# A nanobody against a GNAT acetyltransferase domain

The target is an acetyltransferase (GNAT) domain protein from the Terrabacteria group.

Target sequence: MDYQEFGPERALEAIEIYGRNGWQDYLSQRDLIGRALDASLYTLGAFDGGRLAGFVRCVGDGTFVVLVQDLIVDPSYWRQGIGGTLLAHASQRFSQVPHFLLLTDEADGRANAFYQAMGMVTNDHGWDVAAYFRPRGRLLGA

Starting nanobody, numbered sequentially along the chain: QVQLVESGGGLVQPGRSLRLSCAASGYTISNQVMAWYRQAPGKQRELVASIVTEELTFYADSVKGRFTISRDNGKNTVYLQMNSLKPEDTAVYYCNVVMDDYWGQGTQVTVSS

In silico complex, binder last:
Amino acid sequence: MDYQEFGPERALEAIEIYGRNGWQDYLSQRDLIGRALDASLYTLGAFDGGRLAGFVRCVGDGTFVVLVQDLIVDPSYWRQGIGGTLLAHASQRFSQVPHFLLLTDEADGRANAFYQAMGMVTNDHGWDVAAYFRPRGRLLGA
Amino acid sequence: QVQLVESGGGLVQPGRSLRLSCAASGYTISNQVMAWYRQAPGKQRELVASIVTEELTFYADSVKGRFTISRDNGKNTVYLQMNSLKPEDTAVYYCNVVMDDYWGQGTQVTVSS
Repeated sequence: MDYQEFGPERALEAIEIYGRNGWQDYLSQRDLIGRALDASLYTLGAFDGGRLAGFVRCVGDGTFVVLVQDLIVDPSYWRQGIGGTLLAHASQRFSQVPHFLLLTDEADGRANAFYQAMGMVTNDHGWDVAAYFRPRGRLLGA
Repeated sequence: QVQLVESGGGLVQPGRSLRLSCAASGYTISNQVMAWYRQAPGKQRELVASIVTEELTFYADSVKGRFTISRDNGKNTVYLQMNSLKPEDTAVYYCNVVMDDYWGQGTQVTVSS
């Protein structure tokens, strides 16, 4: 498995992976995916002989804030360590960034266990901050 | 077939040390987030330690400064060095591949006089 950064030139492959995972909110806005990849801080792909098997996509300035927006693996490649490797690369790449954060489904016990094992905490564990959202987004990716 | 096999548990007196090992087969643990959990009788399983890289490790507050997680990629093995053991550390200890949710069968650690 080769791990390499990529950009909007692979938007169609990224769209296929969103589709195979049932991430319909991304598919309904597929025309914007190339622009999102172009604007992303860091998009690392896992490649199996040139085939995109999964990727992690981070946004932010890379200095003070990084948000992990997507962590996604083609279902045919699940449970082979790809997702864990992708996120470990992103975490190490941005290990000096004070705000390294993500949003995930509260009900996803596996994802939440993984982020806790990486030493991450939810906002009510000593961070005395509130998160505010406009109620118009439906994109969860981490 | 993925297997995680823990070893190194036992009965020890307070203040002593143990080293747990977790040998993986059918799964390469390099670049994976690996963790040790423990479960005492009547309690929920709790995270004890995790390793993301050799330089990025995390610990429960109750074990900080006493326990050290490490990994030998050549042996495909994760370790937990447990120093200054206390009766409160008594539990079954489990090795875990966090993202892919693979678990070992556990090894018993009992700390008592």

All structures and binding effects described here are computed, not measured.

## The Phe114 helix and the Arg79 loop

How does V98I/Y102P compare with the starting design, our first baseline? Binder Val98 rests against target Ala113, Phe114 and Ala117, while binder Tyr102 lies against target Arg79 and hydrogen-bonds to its backbone.

The mutant ranks far worse, and no reliable complex is predicted. Isoleucine may crowd the helix, or proline may distort CDR3.

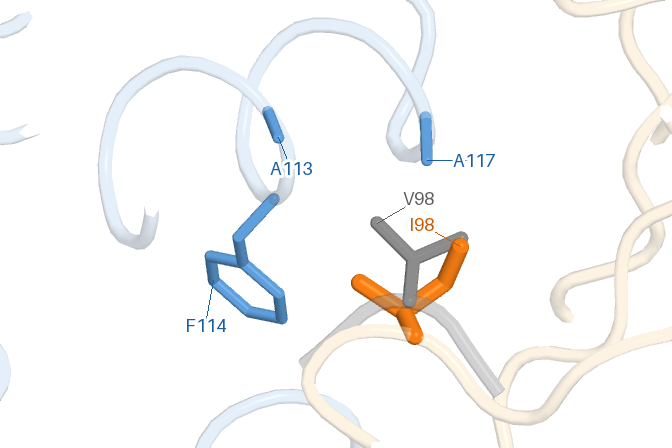
V98I beside target Ala113, Phe114 and Ala117, with the old side chain gray, the new one orange and target residues blue. These views use one predicted model apiece and draw its polar contacts as dashes; the text follows the consensus of the predictions, so the two can differ.

What does Q32K do? In CDR1, Gln32 touches target Gly81 and hydrogen-bonds to its backbone and to target Thr85.

It underperforms badly in silico, with no dependable pose. Lysine lacks glutamine's amide and may fail to replace bonds that this particular baseline relies on.

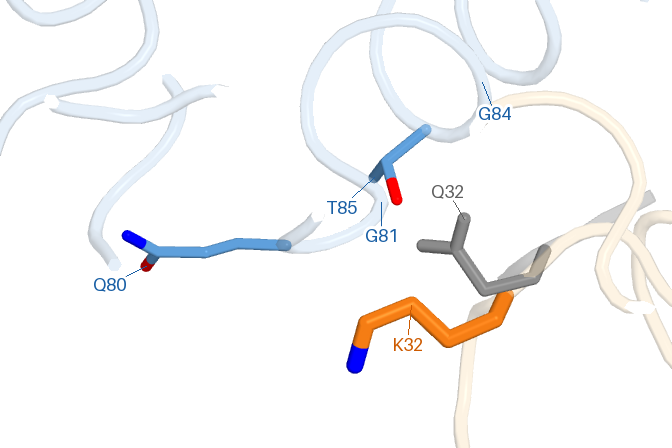
Q32K near target Gln80, Gly81, Gly84 and Thr85.

What about Q32S/F58L? This shortens the same glutamine and replaces CDR2's Phe58, which covers target Met118 and Gly119.

It ranks far worse, so the starting design remains the baseline. The binder cannot be placed with confidence, though either smaller side chain might fall short of its partners.

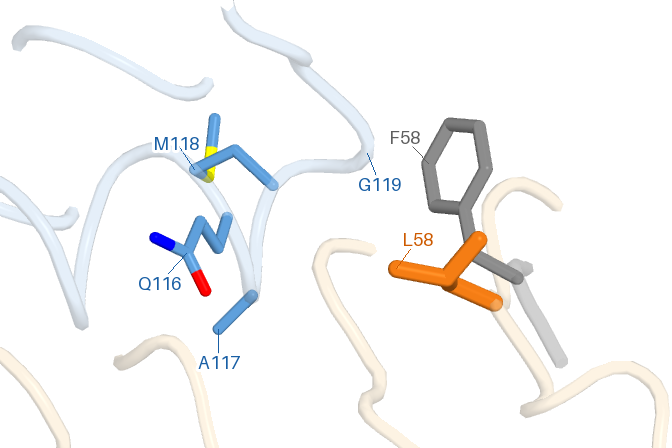
F58L beside target Ala117, Met118 and Gly119.

How does M99E/Y102D fare? In CDR3, Met99 sits against target Gly83, Gly84 and Phe114, and Tyr102 against target Arg79.

This mutant outperforms the start in silico and becomes the baseline. Glu99 touches target Gly81, Gly83 and Phe114 and hydrogen-bonds to the backbones of Gly83 and Gly84, while Asp102 forms a salt bridge with Arg79. In CDR1, Asn31 gains a bond to the target's Gln80 backbone as Tyr27 and Gln32 leave Gly81. Backbone NH groups near the start of a helix welcome a carboxylate, as does arginine, so either substitution could explain the gain.

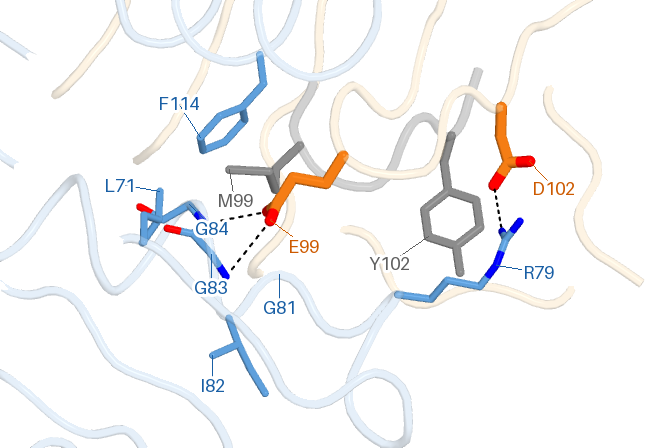
M99E/Y102D with target Arg79, Gly81, Gly83, Gly84 and Phe114.

## The Met118 patch and its surroundings

What follows from Y27G/V52G? Binder Tyr27 now only grazes target Arg79, while Val52 in CDR2 leans on target Met118.

The pair ranks far worse and yields no trustworthy pose. Removing valine probably costs hydrophobic contact, and two glycines may loosen the binder's loops.

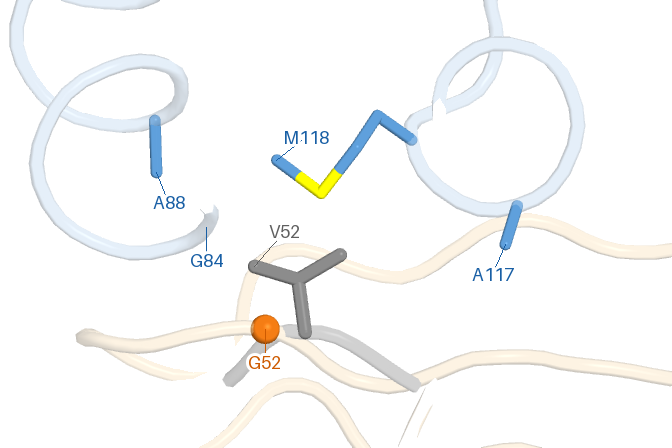
V52G near target Ala88, Ala117 and Met118.

How does F58W compare? It enlarges the binder ring that lies over target Met118 and Gly119.

In silico it underperforms by a wide margin. No convincing complex emerges, but one inference is that tryptophan is too bulky here.

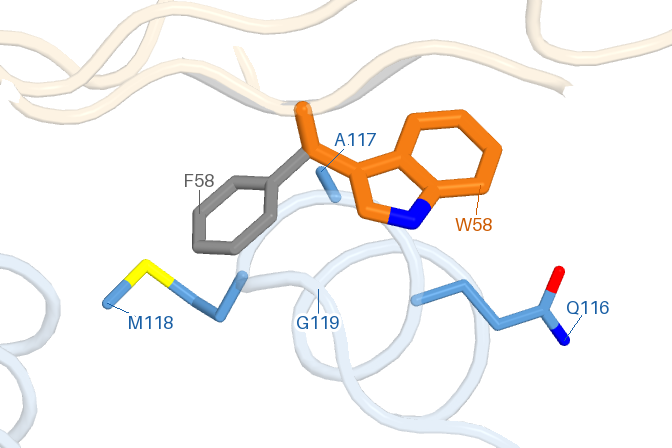
F58W laid onto the earlier design's pose, beside target Met118 and Gly119.

What does Q32K/T53N do to this baseline? Binder Gln32 now hydrogen-bonds to the backbone of target Arg79, and Thr53 in CDR2 has no steady partner.

The mutant ranks better, and both substitutions are carried forward. Lys32 keeps the backbone bond and lies along target Gln80. Asn53 brushes target Ala88, which binder Leu56 now contacts, while Glu99 stops packing against target Gly83. Since Q32K alone fared poorly earlier, its effect seems to depend on context, perhaps the more acidic CDR3 or Asn53.

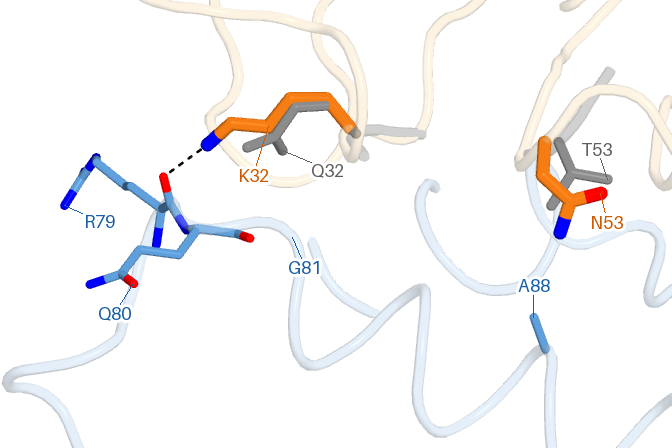
Q32K/T53N with target Arg79, Gln80, Gly81 and Ala88.

Where does L56M land? Leu56 in CDR2 rests on target Ala88.

It outperforms the baseline in silico and replaces it. Met56 keeps Ala88 and also reaches target Gln92, one helical turn away, probably because its side chain is longer and more flexible.

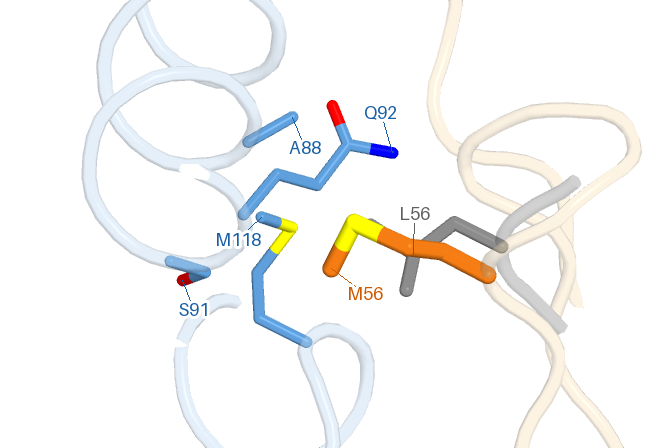
L56M beside target Ala88, Ser91 and Gln92.

## Around Gly84, Met118 and Arg79

What is the effect of F58W/E99D? Binder Phe58 covers target Met118 and Gly119. Binder Glu99 touches target Gly81 and Phe114, bonds to the Gly84 backbone, and uses its own backbone to bond to Arg110.

The result ranks far worse, with no reliable pose. F58W was already damaging alone, so the cost of the shorter acid is unknown.

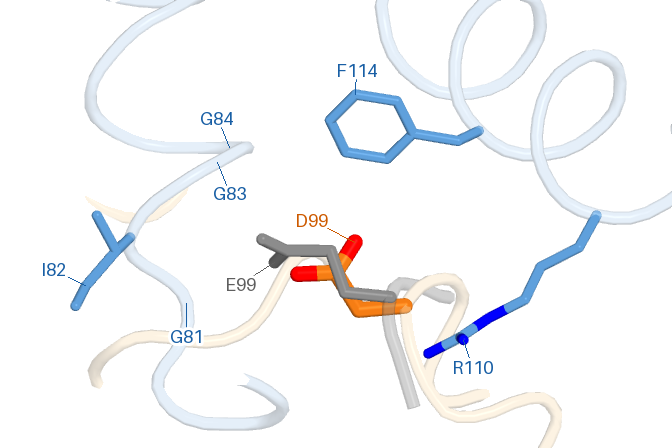
E99D among target Gly81, Gly84, Arg110 and Phe114.

How does K32Q/E99Q perform? It neutralizes binder Lys32, which contacts target Arg79 and Gln80, and binder Glu99, beside target Gly84.

It ranks worse and is set aside. Gln32 keeps lysine's contacts and adds a bond to the target's Gly81 backbone. Gln99 engages target Arg110 and Phe114 but leaves Gly81 and Gly84. Binder Asp101 gains a salt bridge to Arg110, while Asp102 loses its bridge to Arg79 and Asp100 its packing there. Losing the carboxylate at 99 is a plausible cause, though it is not tested alone.

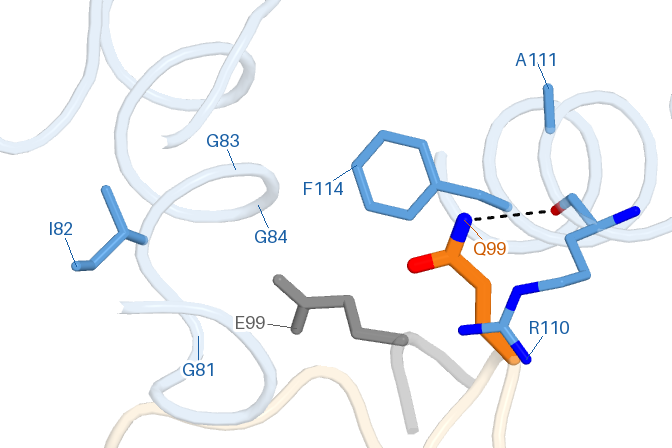
E99Q among target Gly81, Gly84, Arg110 and Phe114.

What happens with V52I/F58M? Binder Val52 and Phe58 both meet target Met118, and Phe58 also meets Gly119.

This mutant underperforms heavily in silico. Ile52 still touches Met118, but Met58 retains only Gly119. The lost contact between ring and methionine may be responsible, although crowding by isoleucine is also possible.

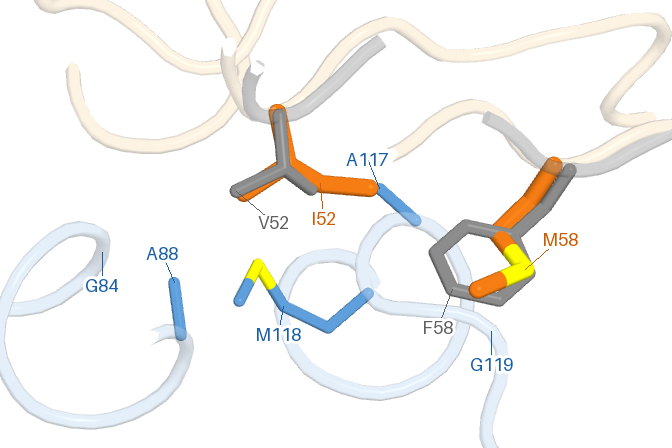
V52I/F58M beside target Met118 and Gly119.

How does K32Q/D102Y, which restores two starting residues, compare? Binder Lys32 contacts target Arg79 and Gln80, and binder Asp102 pairs with Arg79's charge.

It ranks worse than the baseline. Gln32 keeps only the Arg79 backbone bond, and Tyr102 offers a hydrogen bond in place of the salt bridge. Binder Asn31 and Glu99 lose target Gln80 and Gly81, respectively. Both mutants carrying K32Q also lose the Asp102 bridge, so the lysine, the bridge or both may matter.

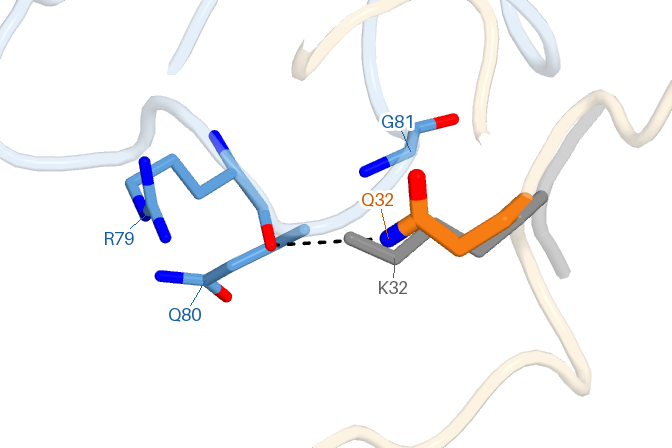
K32Q beside target Arg79, Gln80 and Gly81.

## The CDR1 rim and the Ala117 surface

What does S30K change? Ser30 in CDR1 makes no lasting contact with the target.

The mutant ranks about level, and the baseline stays. Lys30 finds no partner either. Binder Asn31 loses its bond to target Gln80 and Met56 its contact with target Gln92, which suggests that neither contact is essential.

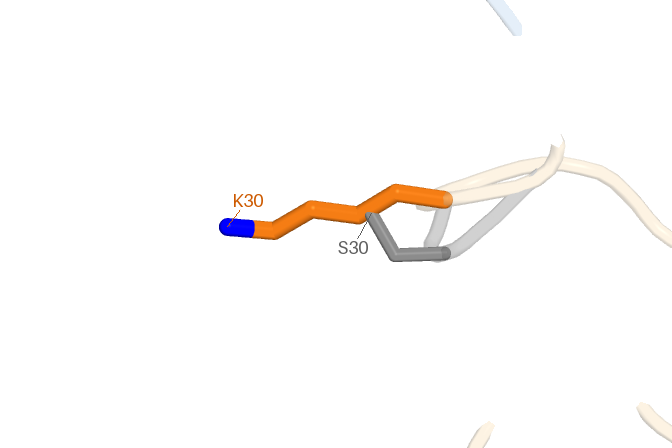
S30K, with no target residue near enough to draw.

How does S50Y/E99W fare? Ser50 in CDR2 touches target Ala117 and bonds to its backbone, while binder Glu99 sits by target Gly81, Gly84, Arg110 and Phe114.

It ranks far worse, and its placement is uncertain. Either large ring could obstruct a close approach to the target's backbone.

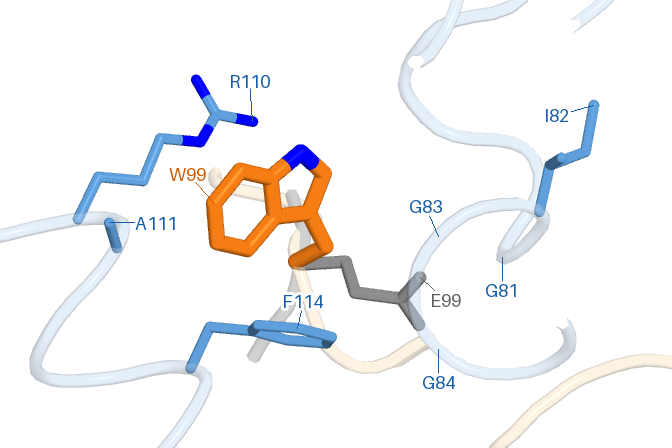
E99W among target Gly81, Gly84, Arg110 and Phe114.

What comes of V33M/E55Y? Val33 in CDR1 contacts target Met118, and Glu55 in CDR2 just skims target Gln92.

The pair underperforms severely in silico. Met33 spreads across target Phe114, Ala117 and Met118, and Tyr55 has no steady partner. Binder Asp100 gains a salt bridge to target Arg79, while framework Leu47 loses target Gln116. These contacts do not readily explain so large a drop.

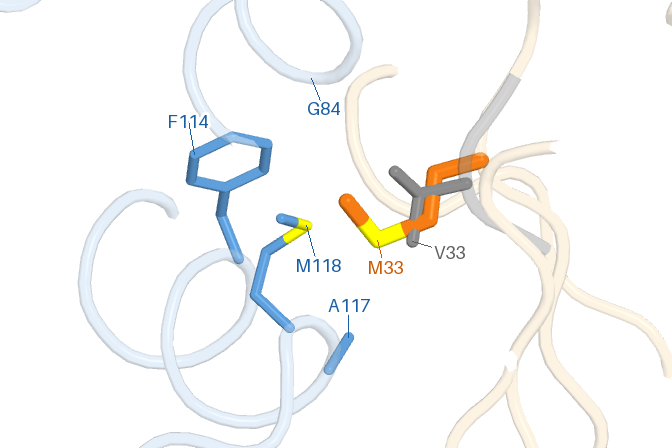
V33M beside target Phe114, Ala117 and Met118.

Where does S50K/E55I rank? It replaces the binder serine bonded to target Ala117 and the glutamate near target Gln92.

It ranks far worse, without a credible pose. Both large replacements for Ser50 fare poorly, hinting at limited room, but each comes with another substitution.

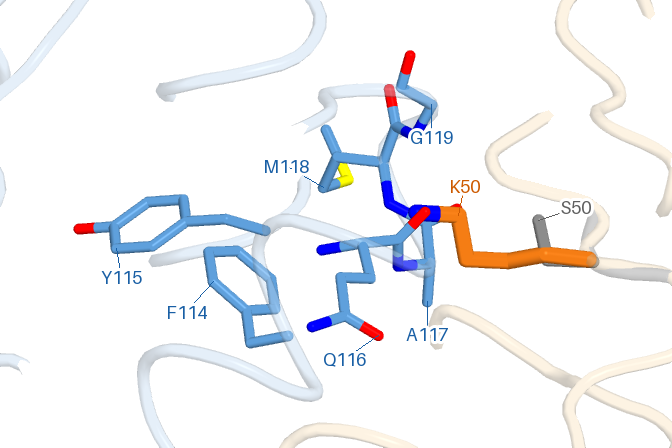
S50K laid onto the earlier design's pose, near target Gln116, Ala117 and Met118.

## The whole interface

The best design carries Q32K/T53N/L56M/M99E/Y102D. It ranks far better than the start, and its interface is predicted with moderate confidence.

Final sequence: QVQLVESGGGLVQPGRSLRLSCAASGYTISNKVMAWYRQAPGKQRELVASIVNEEMTFYADSVKGRFTISRDNGKNTVYLQMNSLKPEDTAVYYCNVVEDDDWGQGTQVTVSS

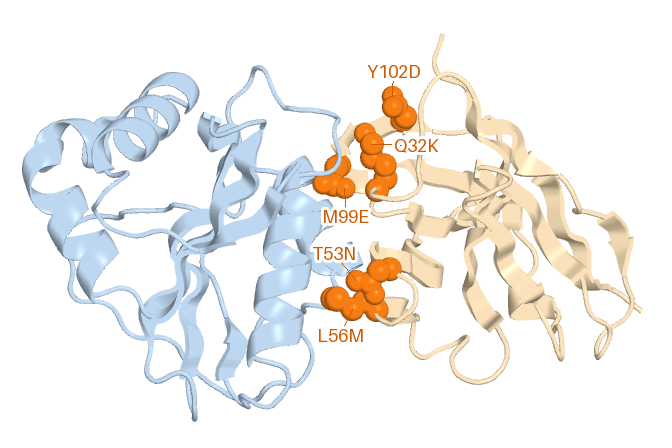
The final complex, with the target pale blue, the binder pale orange and side chains that differ from the start as orange spheres.

The predictions favor an acidic CDR3, with Glu99 at the target's Gly84 backbone, Asp100 and Asp102 at Arg79, and Asp101 against Arg110. In that setting, they also favor binder Lys32 on the Arg79–Gln80 loop, introduced together with Asn53.

Across the target's Phe114, Ala117 and Met118, the favored binder keeps compact valines at 33, 52 and 98, a small hydrogen-bonding serine at 50, and phenylalanine at 58. A flexible methionine at 56 suits the helix bearing target Ala88 and Gln92.

The clearest thing to avoid is tryptophan at 58. Paired substitutions also argue, less directly, against removing that position's ring, adding bulk at 33, 50 or 99, neutralizing 99 or 102, and putting glycine or proline at contact positions. Additional contacts alone do not ensure better predicted binding.